The target is a bacterial thymidylate kinase.

Target sequence: MGGKLIVFEGVEGCGKTSQMQLCSQWLESLGVSVVVTREPGGTELGLHLRRLLLEKAEDKPVAEVTELLLYAADRSQHVEQELKPNLAAGKYILCDRYTDSTIAYQGYGRGLNMSLINQLNYIATAGLESDLTIWLDIDVEVGLTRKRGDGIALDRIEQETIAFHRRVQQGYAELAASYPSRIVRVDGSLSKEAVQQVIQEILRVHLKGLP

Starting minibinder sequence: MNDLEEFYRMFLSIVQKIAENDDEDEFREEFSALKKALDKYGYQDLASAFKEALYLLLEASGNINEDFFKDLFSSQ

Predicted complex (target, then binder):
Amino acid sequence: MGGKLIVFEGVEGCGKTSQMQLCSQWLESLGVSVVVTREPGGTELGLHLRRLLLEKAEDKPVAEVTELLLYAADRSQHVEQELKPNLAAGKYILCDRYTDSTIAYQGYGRGLNMSLINQLNYIATAGLESDLTIWLDIDVEVGLTRKRGDGIALDRIEQETIAFHRRVQQGYAELAASYPSRIVRVDGSLSKEAVQQVIQEILRVHLKGLP
Amino acid sequence: MNDLEEFYRMFLSIVQKIAENDDEDEFREEFSALKKALDKYGYQDLASAFKEALYLLLEASGNINEDFFKDLFSSQ
């Protein structure tokens, strides 16, 4: 059984963390070797980059193009140090965010040049694409309410306006429409258990070799 | 030309050297070459973004050398 890169995408509060934990447990119960990781922050250098990118900079906000360059640098490190070696070892990878996040957030959300984003994604990944991306589709206001109810301080991205997050969600919708064989929408408003059942069926259909 | 690809790969090489705690002299010449190339080809907004990204990375990793950074990016 070869390695598979399975990416989870969505706006904040859409349930990626809990669904990925359940998926990991399920795949392990089937005898599949699983690595759970994230972007940014999936490597030692990536932890520093994650702090830079998500911590609030009260006095000097990070310029948007600088932000994009740092996300792509984190991705490059993560692809080389974590993704490629684990795929070559035949492992399944569950990855919290990947190239589609940059398109949705920096492209649709911030309005940065899409040609630039696509080039940086290609350079950072050396062309490595997900085998499957699961988009957890939830209403933006519901997702933000969930995050604010956690008692955890909002990061820089979570503090953006509702209008920003609506553009991000539109970005995911357009990506899913453009790449239906790679990006599969899941209704994130269903119960936690129902969402997981849908995800498991999607994996069985798309990834041969699962019982 | 894939000018962006060449420039960004030079930047990623510098980022890797910072991650490995390489001697600052080793990436000084690489970054000066990158800056010169960006200035020559009219990528000034990217040059500013590369400088800011490098500074932030050095600060976050604890490898700040303000004199090195100032010398490297001092303008005429």
């Amino acid at each position: 059984m070869g390695g598979k890169l399975i990416v989870f995408e969505g706006v904040e509060g859409c349930g990626k963390t809990s669904q990925m934990q359940l998926c990991s447990q399920w795949l392990e119960s089937l005898g599949v070797s699983v690595v759970v990781t994230r972007e940014p922050g999936g490597t030692e250098l990536g932890l520093h980059l994650r702090r830079l990118l998500l911590e609030k900079a009260e006095d000097k906000p990070v310029a948007e193009v600088t932000e994009l360059l740092l996300y792509a640098a984190d991705r490059s490190q993560h692809v080389e140090q974590e993704l490629k070696p684990n795929l070559a070892a035949g492992k399944y990878i569950l990855c919290d965010r990947y190239t589609d996040s940059t398109i949705a957030y920096q492209g649709y959300g911030r309005g940065l040049n899409m040609s630039l984003i696509n080039q940086l994604n290609y350079i950072a990944t050396a062309g490595l694409e997900s085998d499957l991306t699961i988009w957890l589709d939830i209403d933006v206001e519901v997702g933000l309410t969930r995050k604010r109810g956690d008692g955890i301080a909002l990061d820089r991205i979570e503090q953006e306006t509702i209008a920003f997050h609506r553009r991000v969600q539109q970005g995911y919708a357009e990506l899913a429409a453009s790449y239906p064989s790679r990006i599969v929408r899941v209704d994130g408003s269903l119960s936690k258990e129902a969402v997981q059942q849908v995800i498991q069926e999607i994996l069985r259909v798309h990834l041969k070799g699962l019982p | 030309m894939n000018d962006l690809e060449e420039f960004y790969r030079m930047f990623l090489s510098i980022v890797q050297k910072i991650a490995e705690n390489d001697d600052e002299d080793e990436f000084r010449e690489e970054f000066s070459a990158l800056k010169k190339a960006l200035d020559k080809y009219g990528y000034q907004d990217l040059a500013s973004a590369f400088k800011e990204a490098l500074y932030l990375l050095l600060e976050a990793s604890g490898n700040i050398n303000e004199d090195f950074f100032k010398d490297l990016f001092s303008s005429q």

Every structure and effect described here is a prediction, and none rests on a binding measurement.

The first variant changes D to S at position 23 of the binder, a loop site with no steady target contact. The calculation disfavors it, and the starting design remains the baseline. The serine also makes no steady contact, and although binder L4 loses target L116, the link to the substitution is unclear.

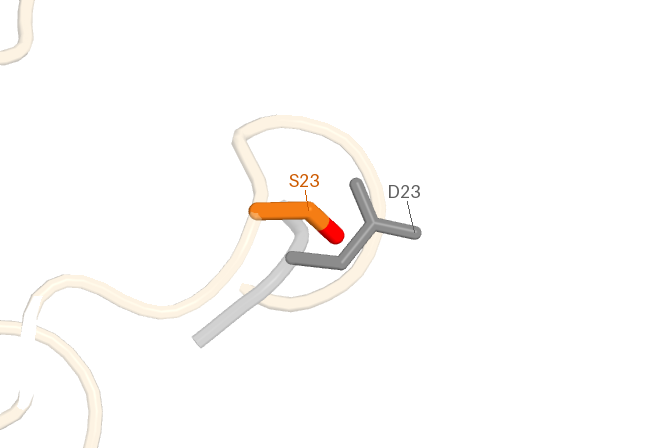
D to S at position 23, with no target residue near enough to draw; close-ups show old side chains in gray, new ones in orange and target residues in blue. The close-ups each come from a single predicted structure, whose polar contacts are dashed; the text goes by what most predictions agree on, which may be fewer bonds.

The next variant combines Y to V at position 8, R to I at position 9 and E to Y at position 52. Y8 packs against target L69, A72, L120 and I123 and hydrogen-bonds to the backbone of L69 and A73; R9 rests on target I123; E52 packs against and hydrogen-bonds to target T66. The result is a predicted loss. V8 retains only L120 and I123, I9 merely grazes I123, and Y52 stays against T66 but bonds to the backbone of target P61 instead. Thinner packing may contribute, though no substitution can be blamed individually.

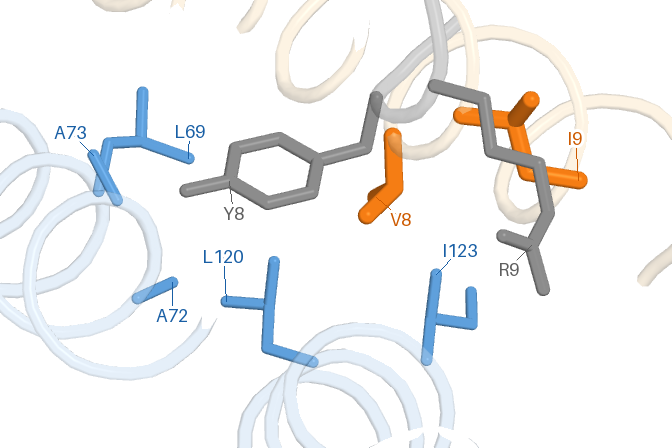
Y to V at position 8 and R to I at position 9, with target L69, A72, A73, L120 and I123.

Changing E to A at position 52 tests that partner of target T66 alone. This is predicted to be severely damaging, and no reliable binding arrangement emerges. Alanine cannot accept a hydrogen bond through its side chain and offers little surface, which suggests that the contact with T66 matters.

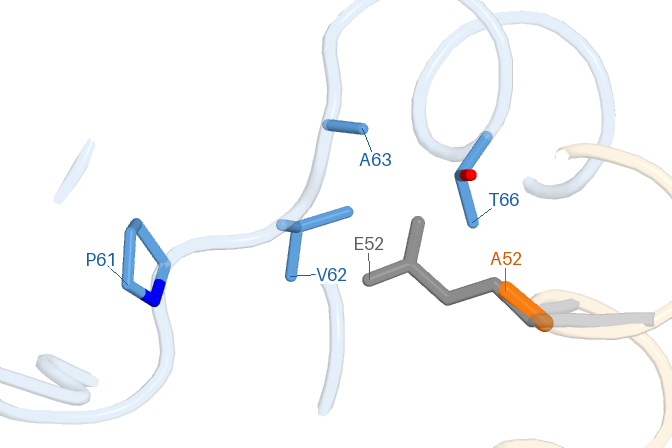
E to A at position 52, with target P61, V62, A63 and T66.

E to D at position 52 shortens the side chain facing target T66 while keeping its charge. The variant comes out behind in the prediction. D52 scarcely reaches T66, and binder L56 loses target V62. Charge alone appears insufficient without glutamate's reach.

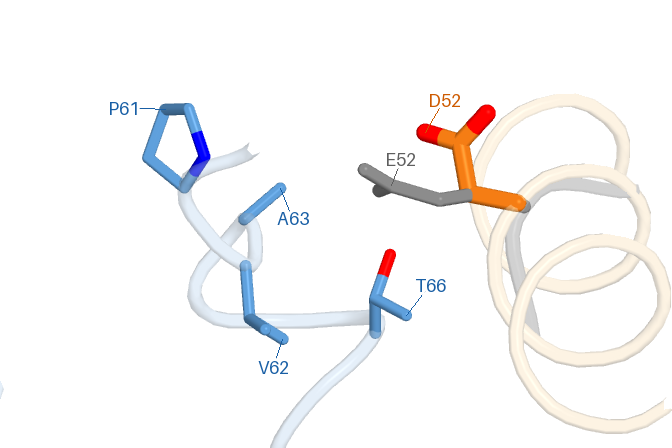
E to D at position 52, with target P61, V62, A63 and T66.

Another variant joins V to A at position 15, A to V at position 19 and A to K at position 60. V15 grazes target L45, A19 packs against it, and A60 contacts target L52 while its backbone hydrogen-bonds to target H48. The calculation strongly disfavors the combination and finds no dependable pose. Crowding near L45 or a positive charge near H48 could be responsible, but the effects cannot be separated.

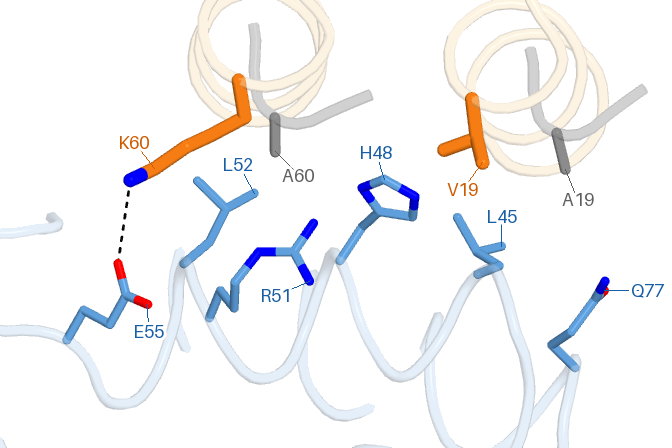
A to K at position 60 and A to V at position 19, with target L45, H48, R51, L52, E55 and Q77.

E to N at position 5, Y to W at position 8 and S to D at position 61 are made together. E5 lies against target I123, Y8 sits among target L69, A72, L120 and I123, and S61 brushes target H48. A large predicted loss follows, with no trustworthy model of the complex. Tryptophan may be too bulky for this site, although it is not tested alone.

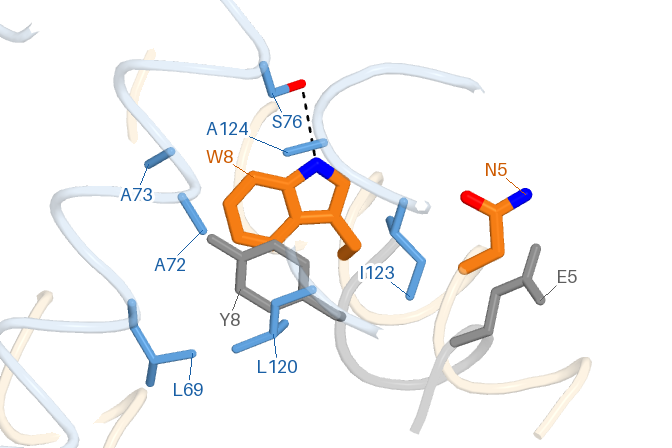
Y to W at position 8 and E to N at position 5, with target L69, A72, A73, S76, L120, I123 and A124.

Y to F at position 8 removes the hydroxyl from the residue that hydrogen-bonds to the backbone of target L69 and A73. This is predicted to be advantageous, and the variant becomes the baseline. F8 packs against target L69, L116, L120 and I123. Binder V15 takes up contact with target A73 as binder L12 loses it, and binder A53 gains target L69. The nonpolar patch probably prefers a plain ring, the hydrogen bonds perhaps not repaying the cost of burying a hydroxyl.

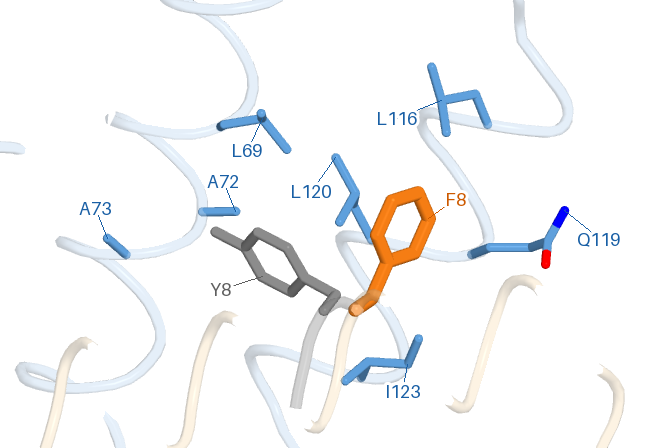
Y to F at position 8, with target L69, A72, A73, L116, L120 and I123.

On this baseline, R to E at position 9 accompanies A to V at position 53 and L to Q at position 56. The original residues touch target I123, target L69 and L70, and target L52 and V62, respectively. The set is predicted to destabilize the complex greatly, leaving its arrangement uncertain. Added bulk at 53 and a polar group on the greasy surface facing 56 are both plausible, unseparated causes.

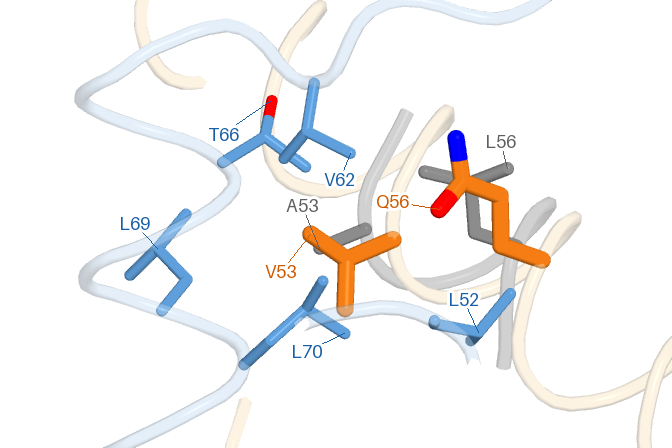
A to V at position 53 and L to Q at position 56, with target L52, V62, T66, L69 and L70.

V to Y at position 15 enlarges a residue that packs only against target A73. The calculation favors it, and it joins F8 in the baseline. Y15 spans target L45, L49, A73, D74 and Q77, apparently filling space that valine leaves empty and bringing a hydroxyl to a partly polar site. Among the shifts elsewhere, binder N2 gains a hydrogen bond to target Q119, while binder A60 loses its bond to target H48.

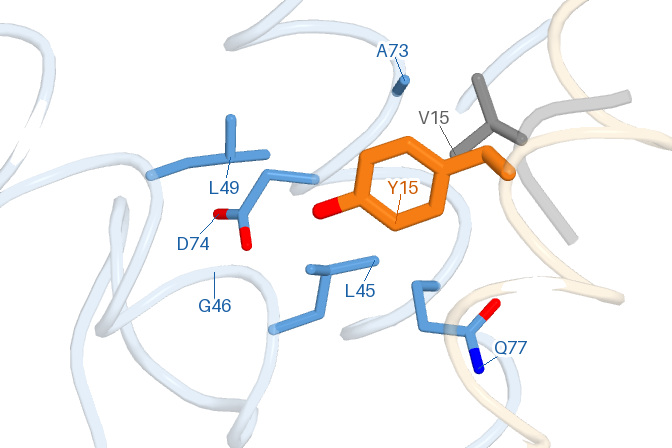
V to Y at position 15, with target L45, L49, A73, D74 and Q77.

The following variant carries L to M at position 4, A to L at position 53 and S to A at position 61. L4 packs against target L116 and Q119, A53 meets target L70, and S61 only skims target L45. It comes out far behind in the prediction, with no credible pose. Enlarging position 53 is again a suspect, but the other substitutions may share the blame.

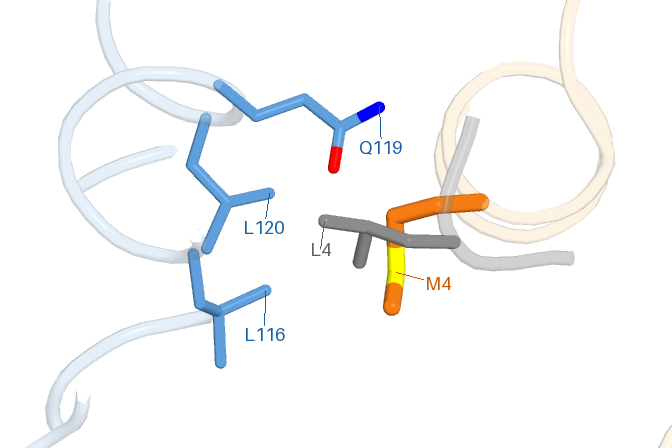
L to M at position 4, with target L116, Q119 and L120.

A to K at position 53 alters only the small residue facing target L70. The predicted loss is large, and the binder cannot be placed with confidence. Lysine brings both length and charge to a nonpolar contact. Together with the valine and leucine variants, this suggests room for little more than a methyl group.

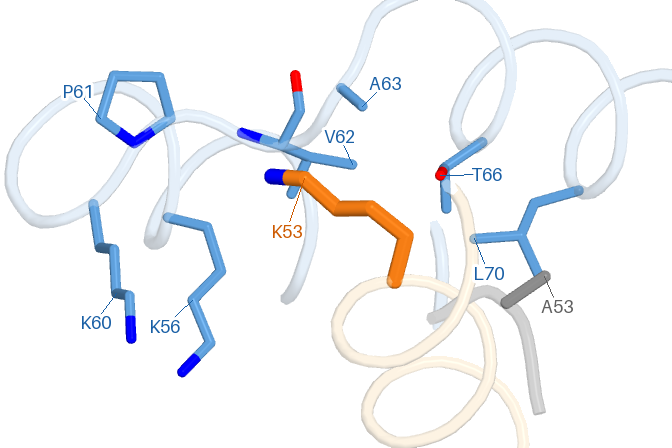
A to K at position 53, laid onto the baseline pose, with target K56, V62, T66 and L70.

Y to F at position 15 takes the hydroxyl off the ring that spans target L45, L49, A73, D74 and Q77. This is strongly disfavored by the calculation. F15 keeps only A73, while binder F11 loses target A73 and binder L56 loses target K56 and L70. The hydroxyl may seat the ring near polar D74 and Q77, although no specific hydrogen bond is identified. The same chemical change thus has opposite predicted effects at positions 8 and 15.

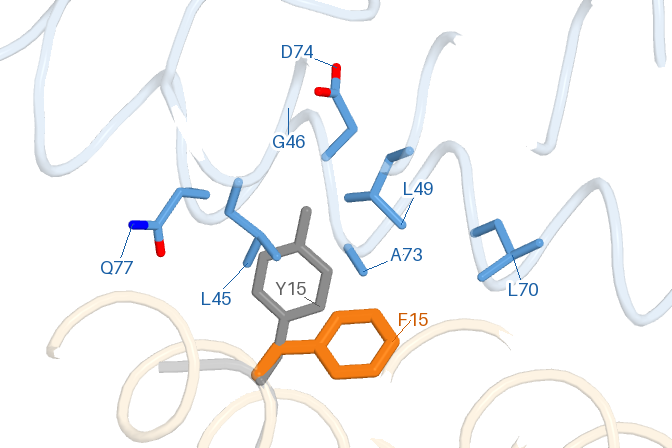
Y to F at position 15, with target L45, L49, L70, A73, D74 and Q77.

L to I at position 12 moves the branch point of a side chain lying against target A73 and S76. It is predicted to be highly damaging. I12 keeps both partners, so its own contacts do not explain the result. Binder N2, R9 and Y15 lose target Q119, I123 and D74, respectively, while other contacts form, so branching near the backbone may shift how the helix sits.

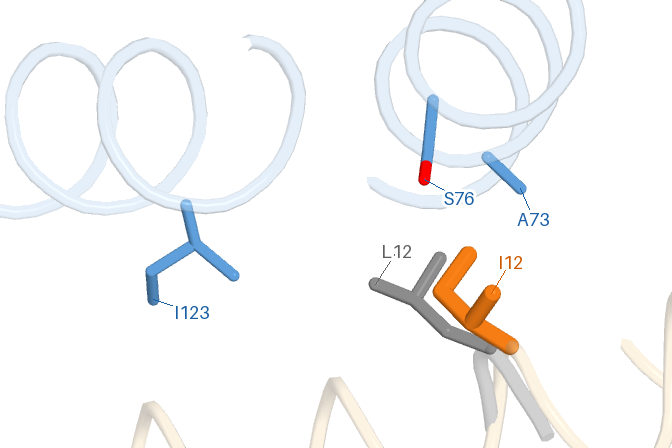
L to I at position 12, with target A73, S76 and I123.

F to N at position 8 replaces the ring that, in this baseline, packs against target A72, L120 and I123. The variant falls far behind in the prediction and yields no settled pose. A small amide probably leaves the patch unfilled and buries polar atoms.

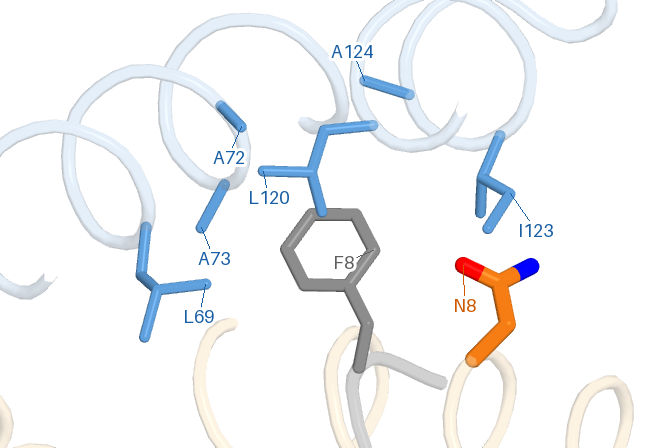
F to N at position 8, laid onto the baseline pose, with target L69, A72, L120 and I123.

F to L at position 8 presents an aliphatic side chain to the same target residues. Here the calculation gives a large loss. L8 touches target L116, L120 and I123 but not A72, and binder N2 and L4 both lose target Q119. Hydrophobicity seems insufficient without the ring's shape and reach.

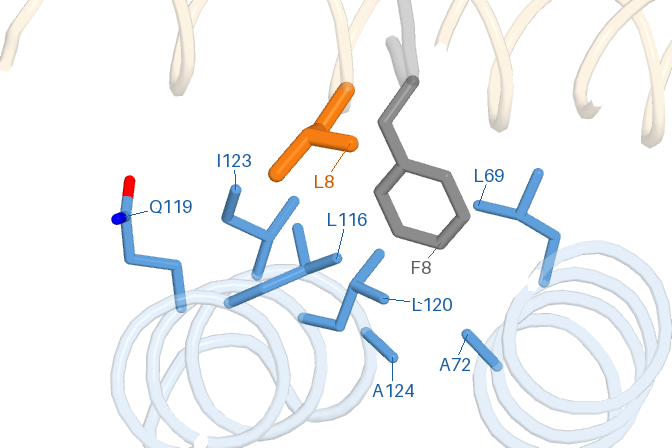
F to L at position 8, with target L69, A72, L116, Q119, L120 and I123.

F to H at position 8 offers target A72, L120 and I123 a smaller, polar ring. It is predicted to destabilize the complex severely, and no reliable pose is obtained. As with tyrosine, a ring bearing polar atoms appears to suit this patch less well than phenylalanine.

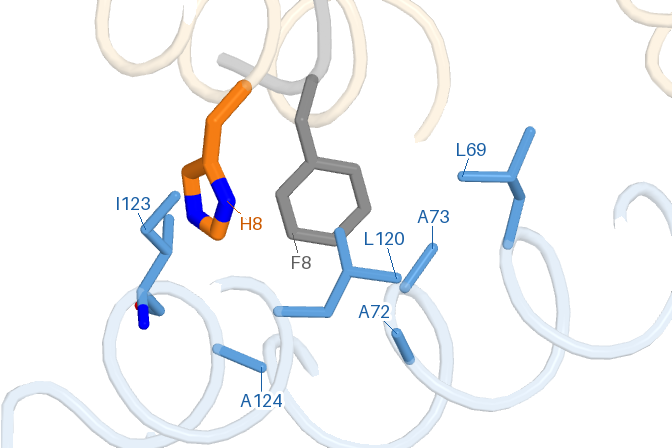
F to H at position 8, laid onto the baseline pose, with target L69, A72, L120 and I123.

A further variant combines F to I at position 31, A to E at position 60 and S to G at position 74. Binder F31 and S74 have no steady target contact, whereas A60 packs against target H48 and L49. The outcome is a predicted gain, and all three substitutions enter the baseline. E60 hydrogen-bonds to H48 and packs against target H48, L49 and L52, although binder E59 loses L52 and a salt bridge to target K56. I31 and G74 stay clear of the target. Glutamate's reach and carboxylate offer the likeliest explanation, but its contribution is not isolated.

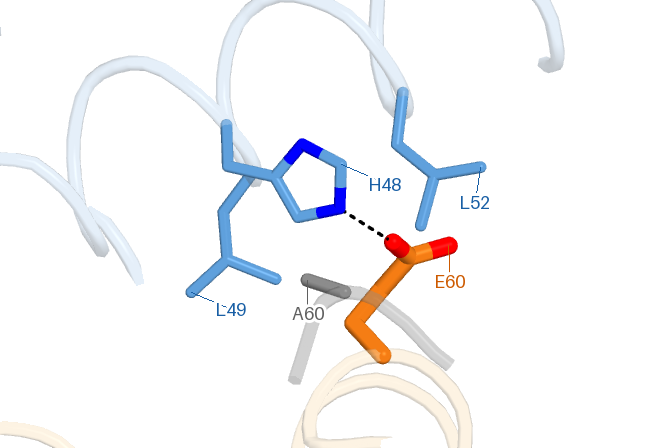
A to E at position 60, with target H48, L49 and L52.

S to R at position 13 changes a residue on the binder's first helix that has no steady target contact. It is predicted to be tolerated, with essentially no change, and is not carried forward. R13 likewise finds no lasting partner, presumably because it faces solvent.

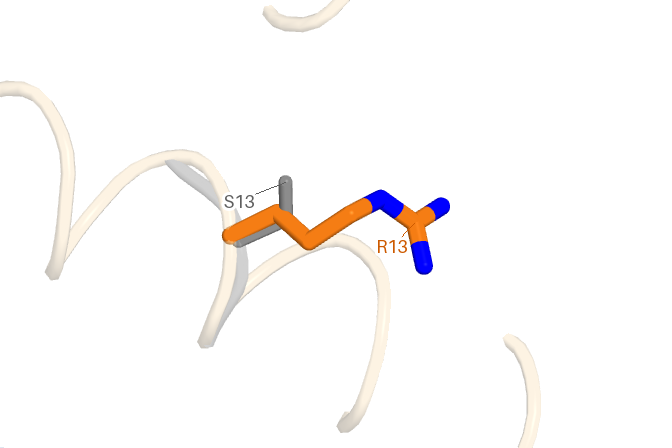
S to R at position 13, with no target residue near enough to draw.

The best design overall carries F8, Y15, I31, E60 and G74. It comes out far ahead of the starting design in the prediction, and its interface is modelled with confidence.

Final sequence: MNDLEEFFRMFLSIYQKIAENDDEDEFREEISALKKALDKYGYQDLASAFKEALYLLLEESGNINEDFFKDLFGSQ

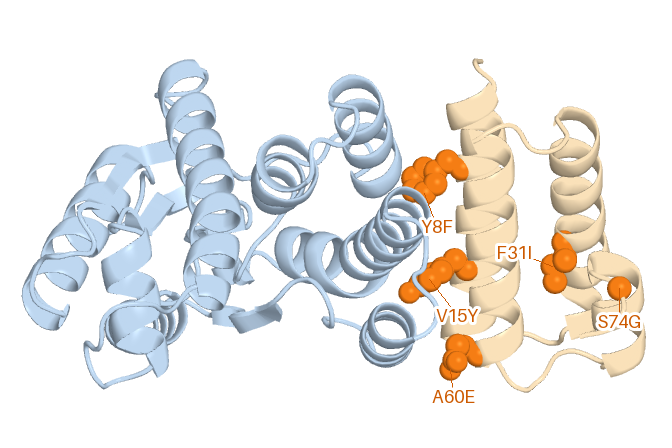
The final complex, with the target in pale blue, the binder in pale orange and side chains that differ from the start as orange spheres.

Against this largely helical, nonpolar target surface, the predictions favor a binder that engages through its first and third helices. On the first, they favor phenylalanine at position 8 against target A72, L120, I123 and A124, leucine at 12 against target A73 and S76, and tyrosine at 15 where target L45 and L49 meet D74 and Q77. On the third, they favor glutamate at 52, long enough to hydrogen-bond to target T66, and a small alanine at 53 against target L69 and L70. Leucine at 56 and glutamate at 60, the latter bonding to target H48, also appear suitable, though the evidence comes only from combined substitutions. The calculation disfavors polar or aliphatic replacements at 8, isoleucine at 12, loss of the hydroxyl at 15, shorter side chains at 52, and charge or, probably, any added bulk at 53.